Client: My target is a bacterial YCII-related domain-containing protein: MEKLKLIWDFRGPDSEKIALHHEIHLKEYASAKGLNAPLTGVESQSEDFALAYLVVDKDAMKPVRDDLKPHRGQLFT

My starting nanobody, numbered sequentially along the chain: EVQLVESGGGLVQPGGSLRLSCAASGVTLDILFVGWFRQAPGKGREFVATHLSSTTFTRTNYADSVKGRFTISRDNAGNSVYLQMNSLRAEDTAVYYCLFVLVSPDPSVGIQLYWGQGTQVTVSS

Folding the sequences together gives this model.
């Protein structure tokens, strides 16, 4: 199954703390919606920039996008 | 321009209650989630409570140290966020900051974080 990495970019002070907290939201969401083999994570890009991500099957992308509003997505291989 | 005004802090005795308010103006973007963080002297800013709501998914999260004592809420329009703090303890003393996390329609901008200026809560006998 083709998978997509949905990404939330957090910019500004405390961005890593906020991204880590949003990862908690992503884990809870994935469990509550029964997503297939979800992956979550956080990447700290700089002092004032971090991202959180959720990997979903392509078929699940649209509902997740509508619910959680990631600003970008990438093919996940 | 988004502006956040926090209120409701003050001096209270252990076991007392306070209700913090955060009024947002200029919010034209969708809200991803809102929350409260706090910072005690000499420490980093720590999570207290968050509220995330969408059409099909709503969650509140609390730090373990405040579960059962603090309640986060939003008004129907979502422009105000509240923190009801009951059974206050000395260790709850901190500056409390509200947070609005907004989603920009411009994909190059991403998620925007707005912090309030903070309101002092002091729990002392």
């Amino acid at each position: 199954m083709e998978k997509l990495k949905l990404i939330w970019d957090f910019r500004g002070p405390d961005s890593e703390k906020i991204a880590l907290h949003h990862e908690i939201h992503l884990k809870e969401y994935a469990s509550a919606k029964g997503l297939n083999a979800p992956l979550t994570g956080v990447e700290s890009q700089s002092e004032d920039f971090a991202l959180a991500y959720l990997v979903v099957d392509k078929d699940a992308m649209k509902p997740v996008r509508d619910d959680l509003k990631p600003h970008r997505g990438q093919l996940f291989t | 321009e988004v502006q956040l005004v926090e209120s409701g802090g003050g001096l209270v005795q252990p076991g007392g209650s306070l209700r913090l308010s955060c009024a947002a103006s200029g919010v034209t973007l969708d809200i991803l989630f809102v929350g409260w963080f706090r910072q005690a002297p000499g420490k980093g800013r720590e999570f207290v409570a968050t509220h995330l709501s969408s059409t099909t998914f709503t969650r509140t999260n609390y730090a373990d140290s405040v579960k059962g004592r603090f309640t986060i809420s939003r008004d129907n329009a979502g422009n105000s966020v509240y923190l009801q703090m009951n059974s206050l303890r000395a260790e709850d003393t901190a500056v409390y900051y509200c947070l609005f996390v907004l989603v920009s329609p411009d994909p190059s901008v991403g998620i925007q974080l707005y912090w309030g200026q903070g309101t002092q809560v002091t729990v002392s006998s």

Consultant: All the structures and binding outcomes here are computed rather than measured.

Client: In the binder, Asp30 in CDR1 touches the target's Lys69, and Phe57 in CDR2 lies against its Glu28, Tyr29 and Ala32. Could changing aspartate 30 to threonine and phenylalanine 57 to asparagine cost some grip?

Consultant: Yes, the predicted grip loosens greatly, and no reliable bound structure emerges. Losing the ring that covers that target helix may matter, as may losing the negative charge beside the lysine.

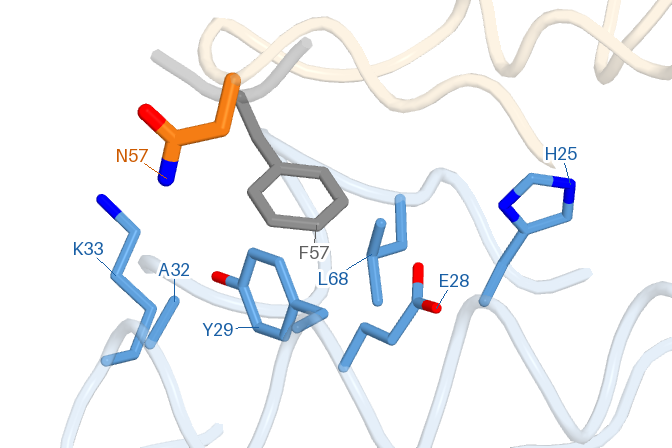
Phenylalanine 57 to asparagine near the target's Tyr29 and Ala32, with the old side chain gray, the new one orange and target residues blue. Only one of the repeated predictions is pictured each time, with dashes for its possible hydrogen bonds; the description keeps to bonds found in a majority of the models.

Client: The binder's Leu32 sits against the target's Trp8, His22 and Leu68. Can a mutant with leucine 32 to isoleucine and aspartate 30 to arginine out-bind the baseline, my starting design?

Consultant: No, it is predicted to fall far short, with no dependable placement. Arginine could repel the target's Lys69, and isoleucine's earlier branch may fit poorly.

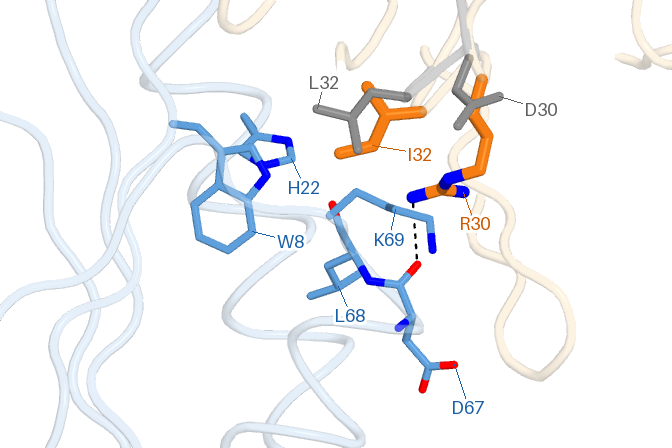
Leucine 32 to isoleucine and aspartate 30 to arginine, near the target's Trp8, His22 and Lys69.

Client: Would ordering phenylalanine 57 to tryptophan, arginine 59 to proline and glycine 110 to isoleucine give me a better binder? Arg59 grazes the target's Glu28 and Ala32; Gly110, in CDR3, grazes its Asp9 and His71.

Consultant: No, a much worse one is predicted, and its position is uncertain. The larger side chains may crowd the interface, or proline may distort CDR2.

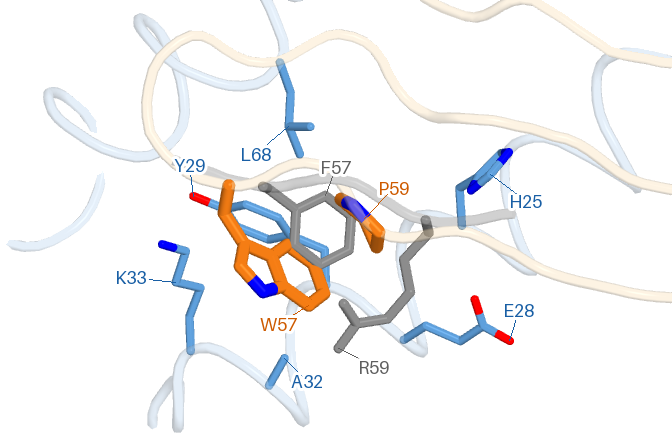
Phenylalanine 57 to tryptophan and arginine 59 to proline, near the target's Glu28, Tyr29 and Ala32.

Client: The binder's Phe33 contacts the target's Ile18, His22 and His25, while Ser54 hydrogen-bonds to its Asp67. How do phenylalanine 33 to leucine and serine 54 to phenylalanine look for binding?

Consultant: Poor; predicted binding deteriorates sharply, leaving no convincing complex. Leucine may cover the histidines less well, and phenylalanine has no hydroxyl to offer the aspartate.

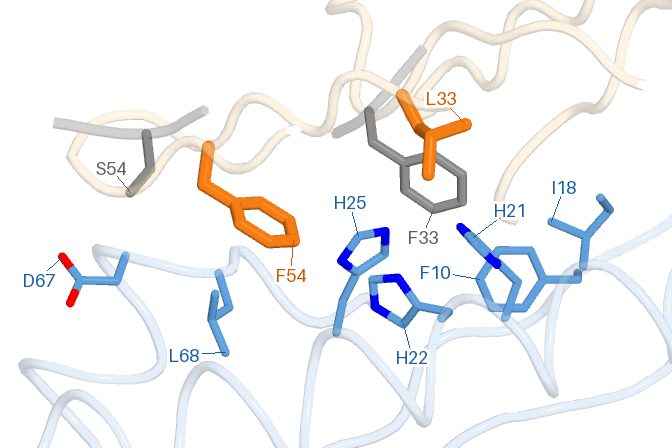
Phenylalanine 33 to leucine and serine 54 to phenylalanine, near the target's His22, His25 and Asp67.

Client: The binder's Leu52 rests on the target's His25 and Leu68. Following leucine 52 to lysine and serine 54 to glutamine, how does it compare with the baseline?

Consultant: It is predicted to bind far worse, without a settled orientation. Burying a charge against leucine is probably costly, and glutamine may be too long to replace serine.

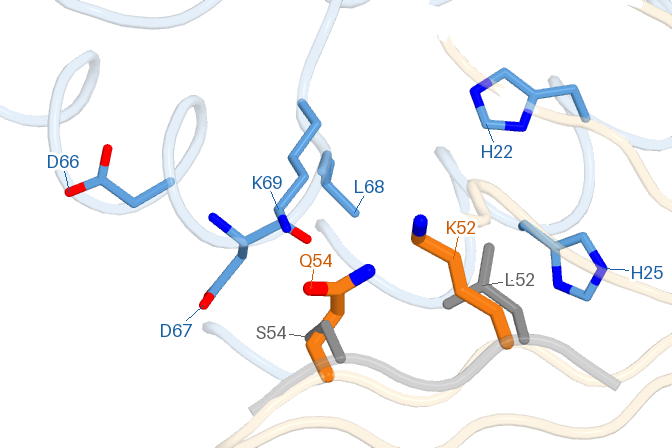
Leucine 52 to lysine and serine 54 to glutamine, near the target's His25, Asp67 and Leu68.

Client: How should I rank serine 54 to arginine, threonine 56 to isoleucine and isoleucine 111 to arginine? Thr56 hydrogen-bonds to the target's Lys33 and Asp67. Ile111 lies along its Trp8, Asp9 and Phe10, bonding backbone to backbone with Asp9.

Consultant: Below the baseline in predicted binding. Arg54 bonds to the backbone of the target's Asp67 and touches its Leu68, but brings positive charge near its Lys69. Neither Ile56 nor Arg111 keeps a steady contact, so lost interactions and repulsion could both contribute.

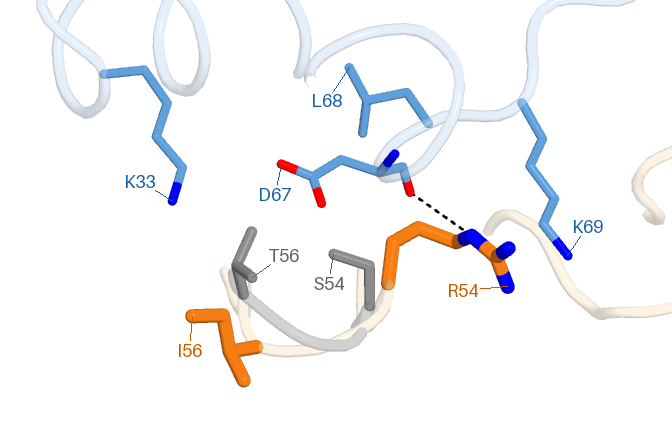
Serine 54 to arginine and threonine 56 to isoleucine, near the target's Lys33, Asp67 and Lys69.

Client: The binder's Thr50 hydrogen-bonds to the target's His21 and His25. Could threonine 50 to histidine, serine 54 to asparagine and glycine 110 to leucine weaken its hold?

Consultant: Yes, the modelled hold is much weaker, with no trustworthy arrangement. Each change enlarges a small residue, so crowding is plausible.

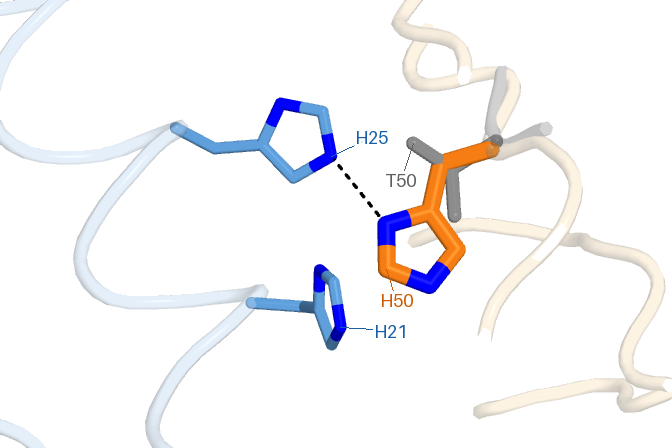
Threonine 50 to histidine, near the target's His21 and His25.

Client: Leu99, in CDR3, touches the target's Ile18, as Phe33 does. Can phenylalanine 33 to isoleucine, phenylalanine 57 to methionine and leucine 99 to lysine beat the baseline?

Consultant: No, the prediction falls far short and cannot place the binder confidently. Removing both rings may weaken packing, and lysine is an unlikely partner for isoleucine.

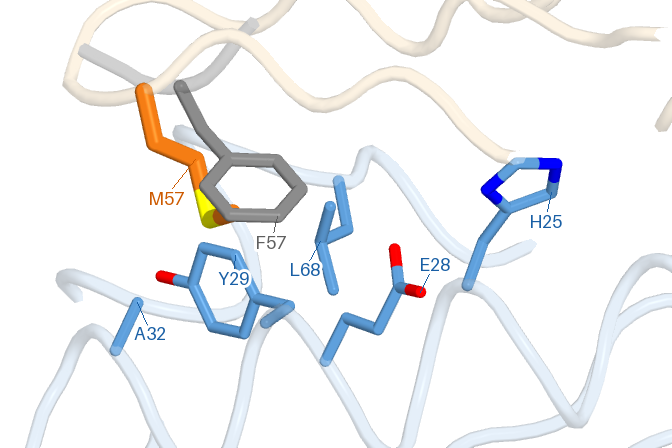
Phenylalanine 57 to methionine, near the target's Glu28, Tyr29 and Ala32.

Client: Would leucine 52 to phenylalanine, beside the target's His25 and Leu68, with serine 54 to threonine, at its Asp67, give me a better binder?

Consultant: Yes, a better predicted binder, and this becomes the baseline. Phe52 keeps leucine's contacts and also reaches the target's His22, while Thr54 preserves the hydrogen bond to its Asp67. The ring probably fills the space more fully, though either change could be responsible.

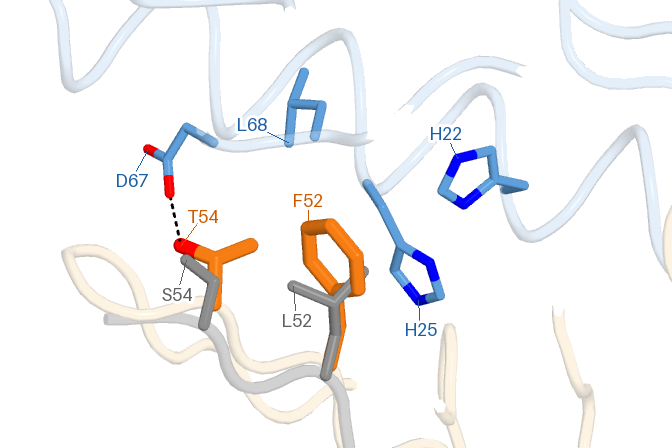
Leucine 52 to phenylalanine and serine 54 to threonine, near the target's His22, His25, Asp67 and Leu68.

Client: How do phenylalanine 57 to tyrosine, on the target's Glu28, Tyr29 and Ala32, and leucine 99 to serine, at its Ile18, look for binding?

Consultant: Promising: predicted binding improves, and both changes enter the baseline. Tyr57 still lies against the target's Tyr29 and Ala32 and adds a hydrogen bond to the Tyr29 backbone. Ser99 makes no lasting contact, so tyrosine seems the likelier contributor.

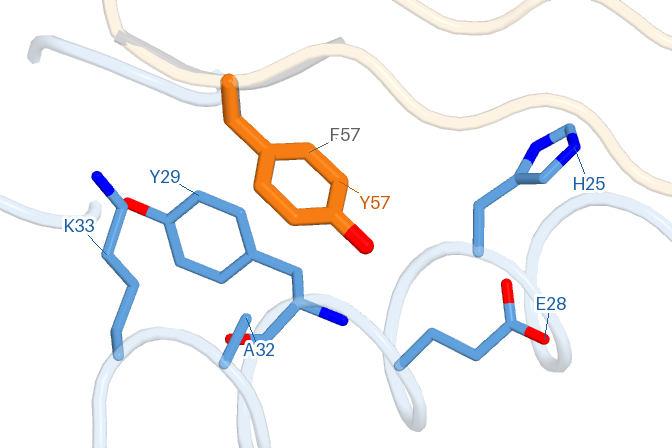
Phenylalanine 57 to tyrosine, near the target's Tyr29 and Ala32.

Client: Following serine 99 to leucine, valine 103 to isoleucine and isoleucine 111 to proline, how does the binder compare? Val103 now just brushes the target's His71. Ile111 contacts its Trp8, Asp9, Phe10 and His71, with backbone bonds to Asp9 and Arg11.

Consultant: It is predicted to bind better, and all three changes carry forward. Leu99 regains the target's Ile18, Ile103 reaches its Lys69, and Pro111 stays on its Trp8 and Phe10 while giving up the backbone bonds. The binder's framework Arg45 also gains a salt bridge to the target's Asp14. Added packing and a stiffer loop may outweigh the lost bonds.

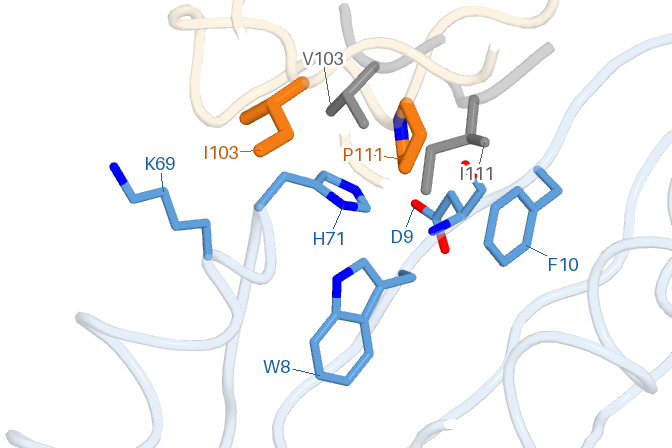
Isoleucine 111 to proline and valine 103 to isoleucine, near the target's Trp8, Phe10 and Lys69.

Client: Where would threonine 54 to asparagine with tyrosine 57 to valine rank? Those residues currently hydrogen-bond to the target's Asp67 and Tyr29, respectively.

Consultant: Far below the baseline, by prediction. Both new residues touch the target's Tyr29, but those hydrogen bonds disappear, as do the bonds from the binder's Thr56 to the target's Lys33. CDR2 appears to slip out of position.

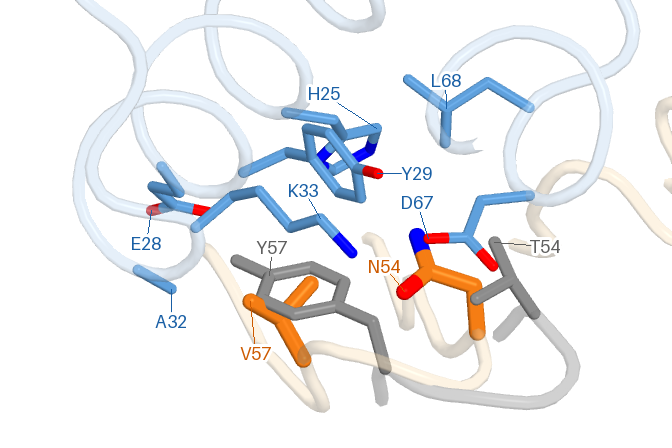
Threonine 54 to asparagine and tyrosine 57 to valine, near the target's Tyr29, Lys33 and Asp67.

Client: Could threonine 55 to aspartate, isoleucine 103 to tyrosine and glycine 110 to alanine cost any grip? Thr55 grazes the target's Asp67, Ile103 rests on its Lys69, and Gly110 skims its Asp9 and His71.

Consultant: No, the predicted grip stays about the same, so the baseline stands. Tyr103 keeps the target's Lys69, reaches its Trp8 and hydrogen-bonds to its His22. Ala110 meets its His71, while Asp55 remains peripheral. Losses elsewhere, including the binder's Leu32 leaving that His22, may cancel the gains.

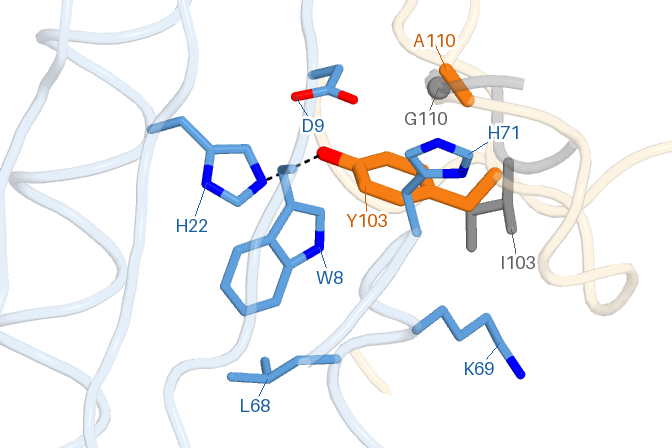
Isoleucine 103 to tyrosine and glycine 110 to alanine, near the target's Trp8, His22, Lys69 and His71.

Client: The binder's Leu32 now touches the target's His22, and Leu113 its Ile18. Can leucine 32 to alanine, threonine 55 to histidine and leucine 113 to glycine out-bind the baseline?

Consultant: No, this mutant is predicted to fall far short. Ala32 and Gly113 hardly reach those partners, and His55 only grazes the target's Asp67. Trimming both leucines probably leaves gaps.

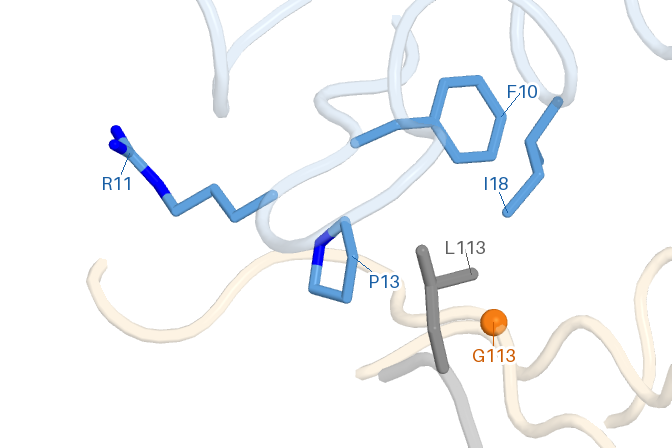
Leucine 113 to glycine, near the target's Phe10 and Ile18.

Client: Would leucine 32 to phenylalanine, at the target's His22, with threonine 50 to serine, now bonded to its His25, be a better order?

Consultant: No, the expected binding is far worse. Phe32 adds the target's Leu68 and Ser50 adds its His21, so their own contacts don't explain the drop. The binder's Phe33 loses the target's His22 and its Tyr57 loses the backbone bond, suggesting a disturbed fit.

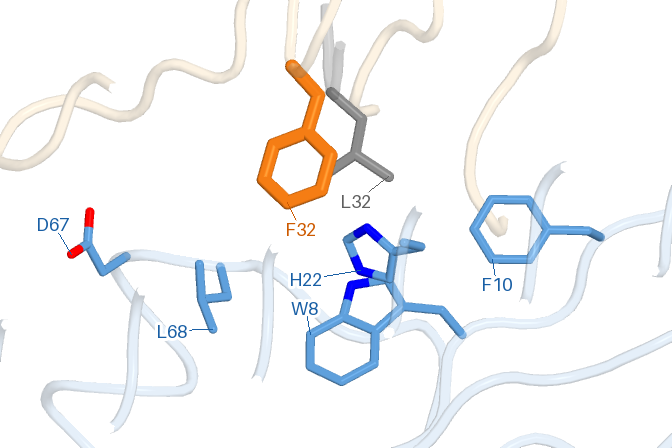
Leucine 32 to phenylalanine, near the target's His22 and Leu68.

Client: How do phenylalanine 52 to leucine and threonine 54 to serine look? Phe52 spans the target's His22, His25 and Leu68, and Thr54 bonds to its Asp67.

Consultant: Poor; predicted binding deteriorates. Leu52 keeps only the target's His25, Ser54 bonds to the backbone of its Asp67, and the binder's Thr56 lets go of the target's Lys33. This reversal supports the Phe52 and Thr54 pair without separating their contributions.

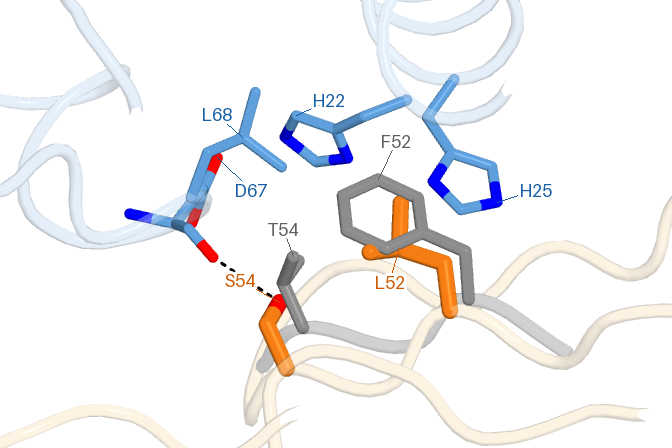
Phenylalanine 52 to leucine and threonine 54 to serine, near the target's His22, His25, Asp67 and Leu68.

Client: Which design is best overall?

Consultant: The baseline with Phe52, Thr54, Tyr57, Ile103 and Pro111, which is predicted to bind far better than the start, with a confidently modelled interface: EVQLVESGGGLVQPGGSLRLSCAASGVTLDILFVGWFRQAPGKGREFVATHFSTTTYTRTNYADSVKGRFTISRDNAGNSVYLQMNSLRAEDTAVYYCLFVLISPDPSVGPQLYWGQGTQVTVSS

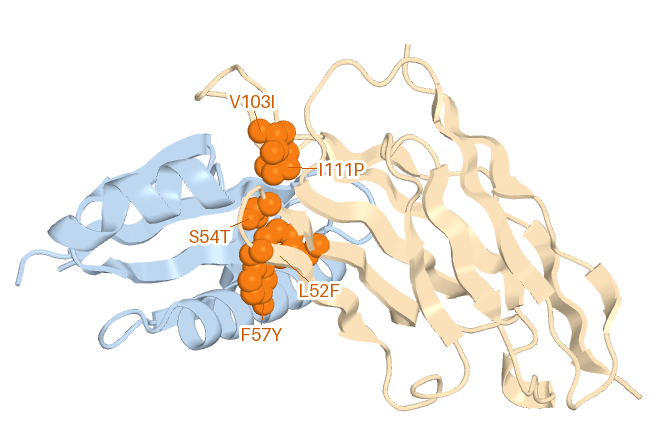
The whole complex, with the target pale blue, the binder pale orange and side chains that differ from the start as orange spheres.

Client: What does this target want from a binder?

Consultant: The predictions favor aromatic rings against its helices: Phe33 and Phe52 at the target's His22 and His25, and Tyr57 at its Tyr29 and Ala32. They favor small hydroxyl residues nearby, with Thr50 bonding to the target's His25, Thr54 to its Asp67, and Thr56 to its Asp67 and Lys33.

Nonpolar binder residues cover much of the rest: Leu32 at the target's His22; Phe37, Leu99, Leu113 and Trp115 around its Ile18; Pro111 on its Trp8 and Phe10; and Ile103 at its Lys69. The binder's Asp30, Arg45 and Arg59 form salt bridges with the target's Lys69, Asp14 and Glu28, respectively.

Binder positions 55 and 103 look more tolerant. The predictions argue against anything larger than threonine at 54, anything but phenylalanine or tyrosine at 57, replacing Leu32 or Phe33, and placing positive charge on nonpolar patches or near the target's Lys69. Because changes always came in groups, these preferences remain inferences.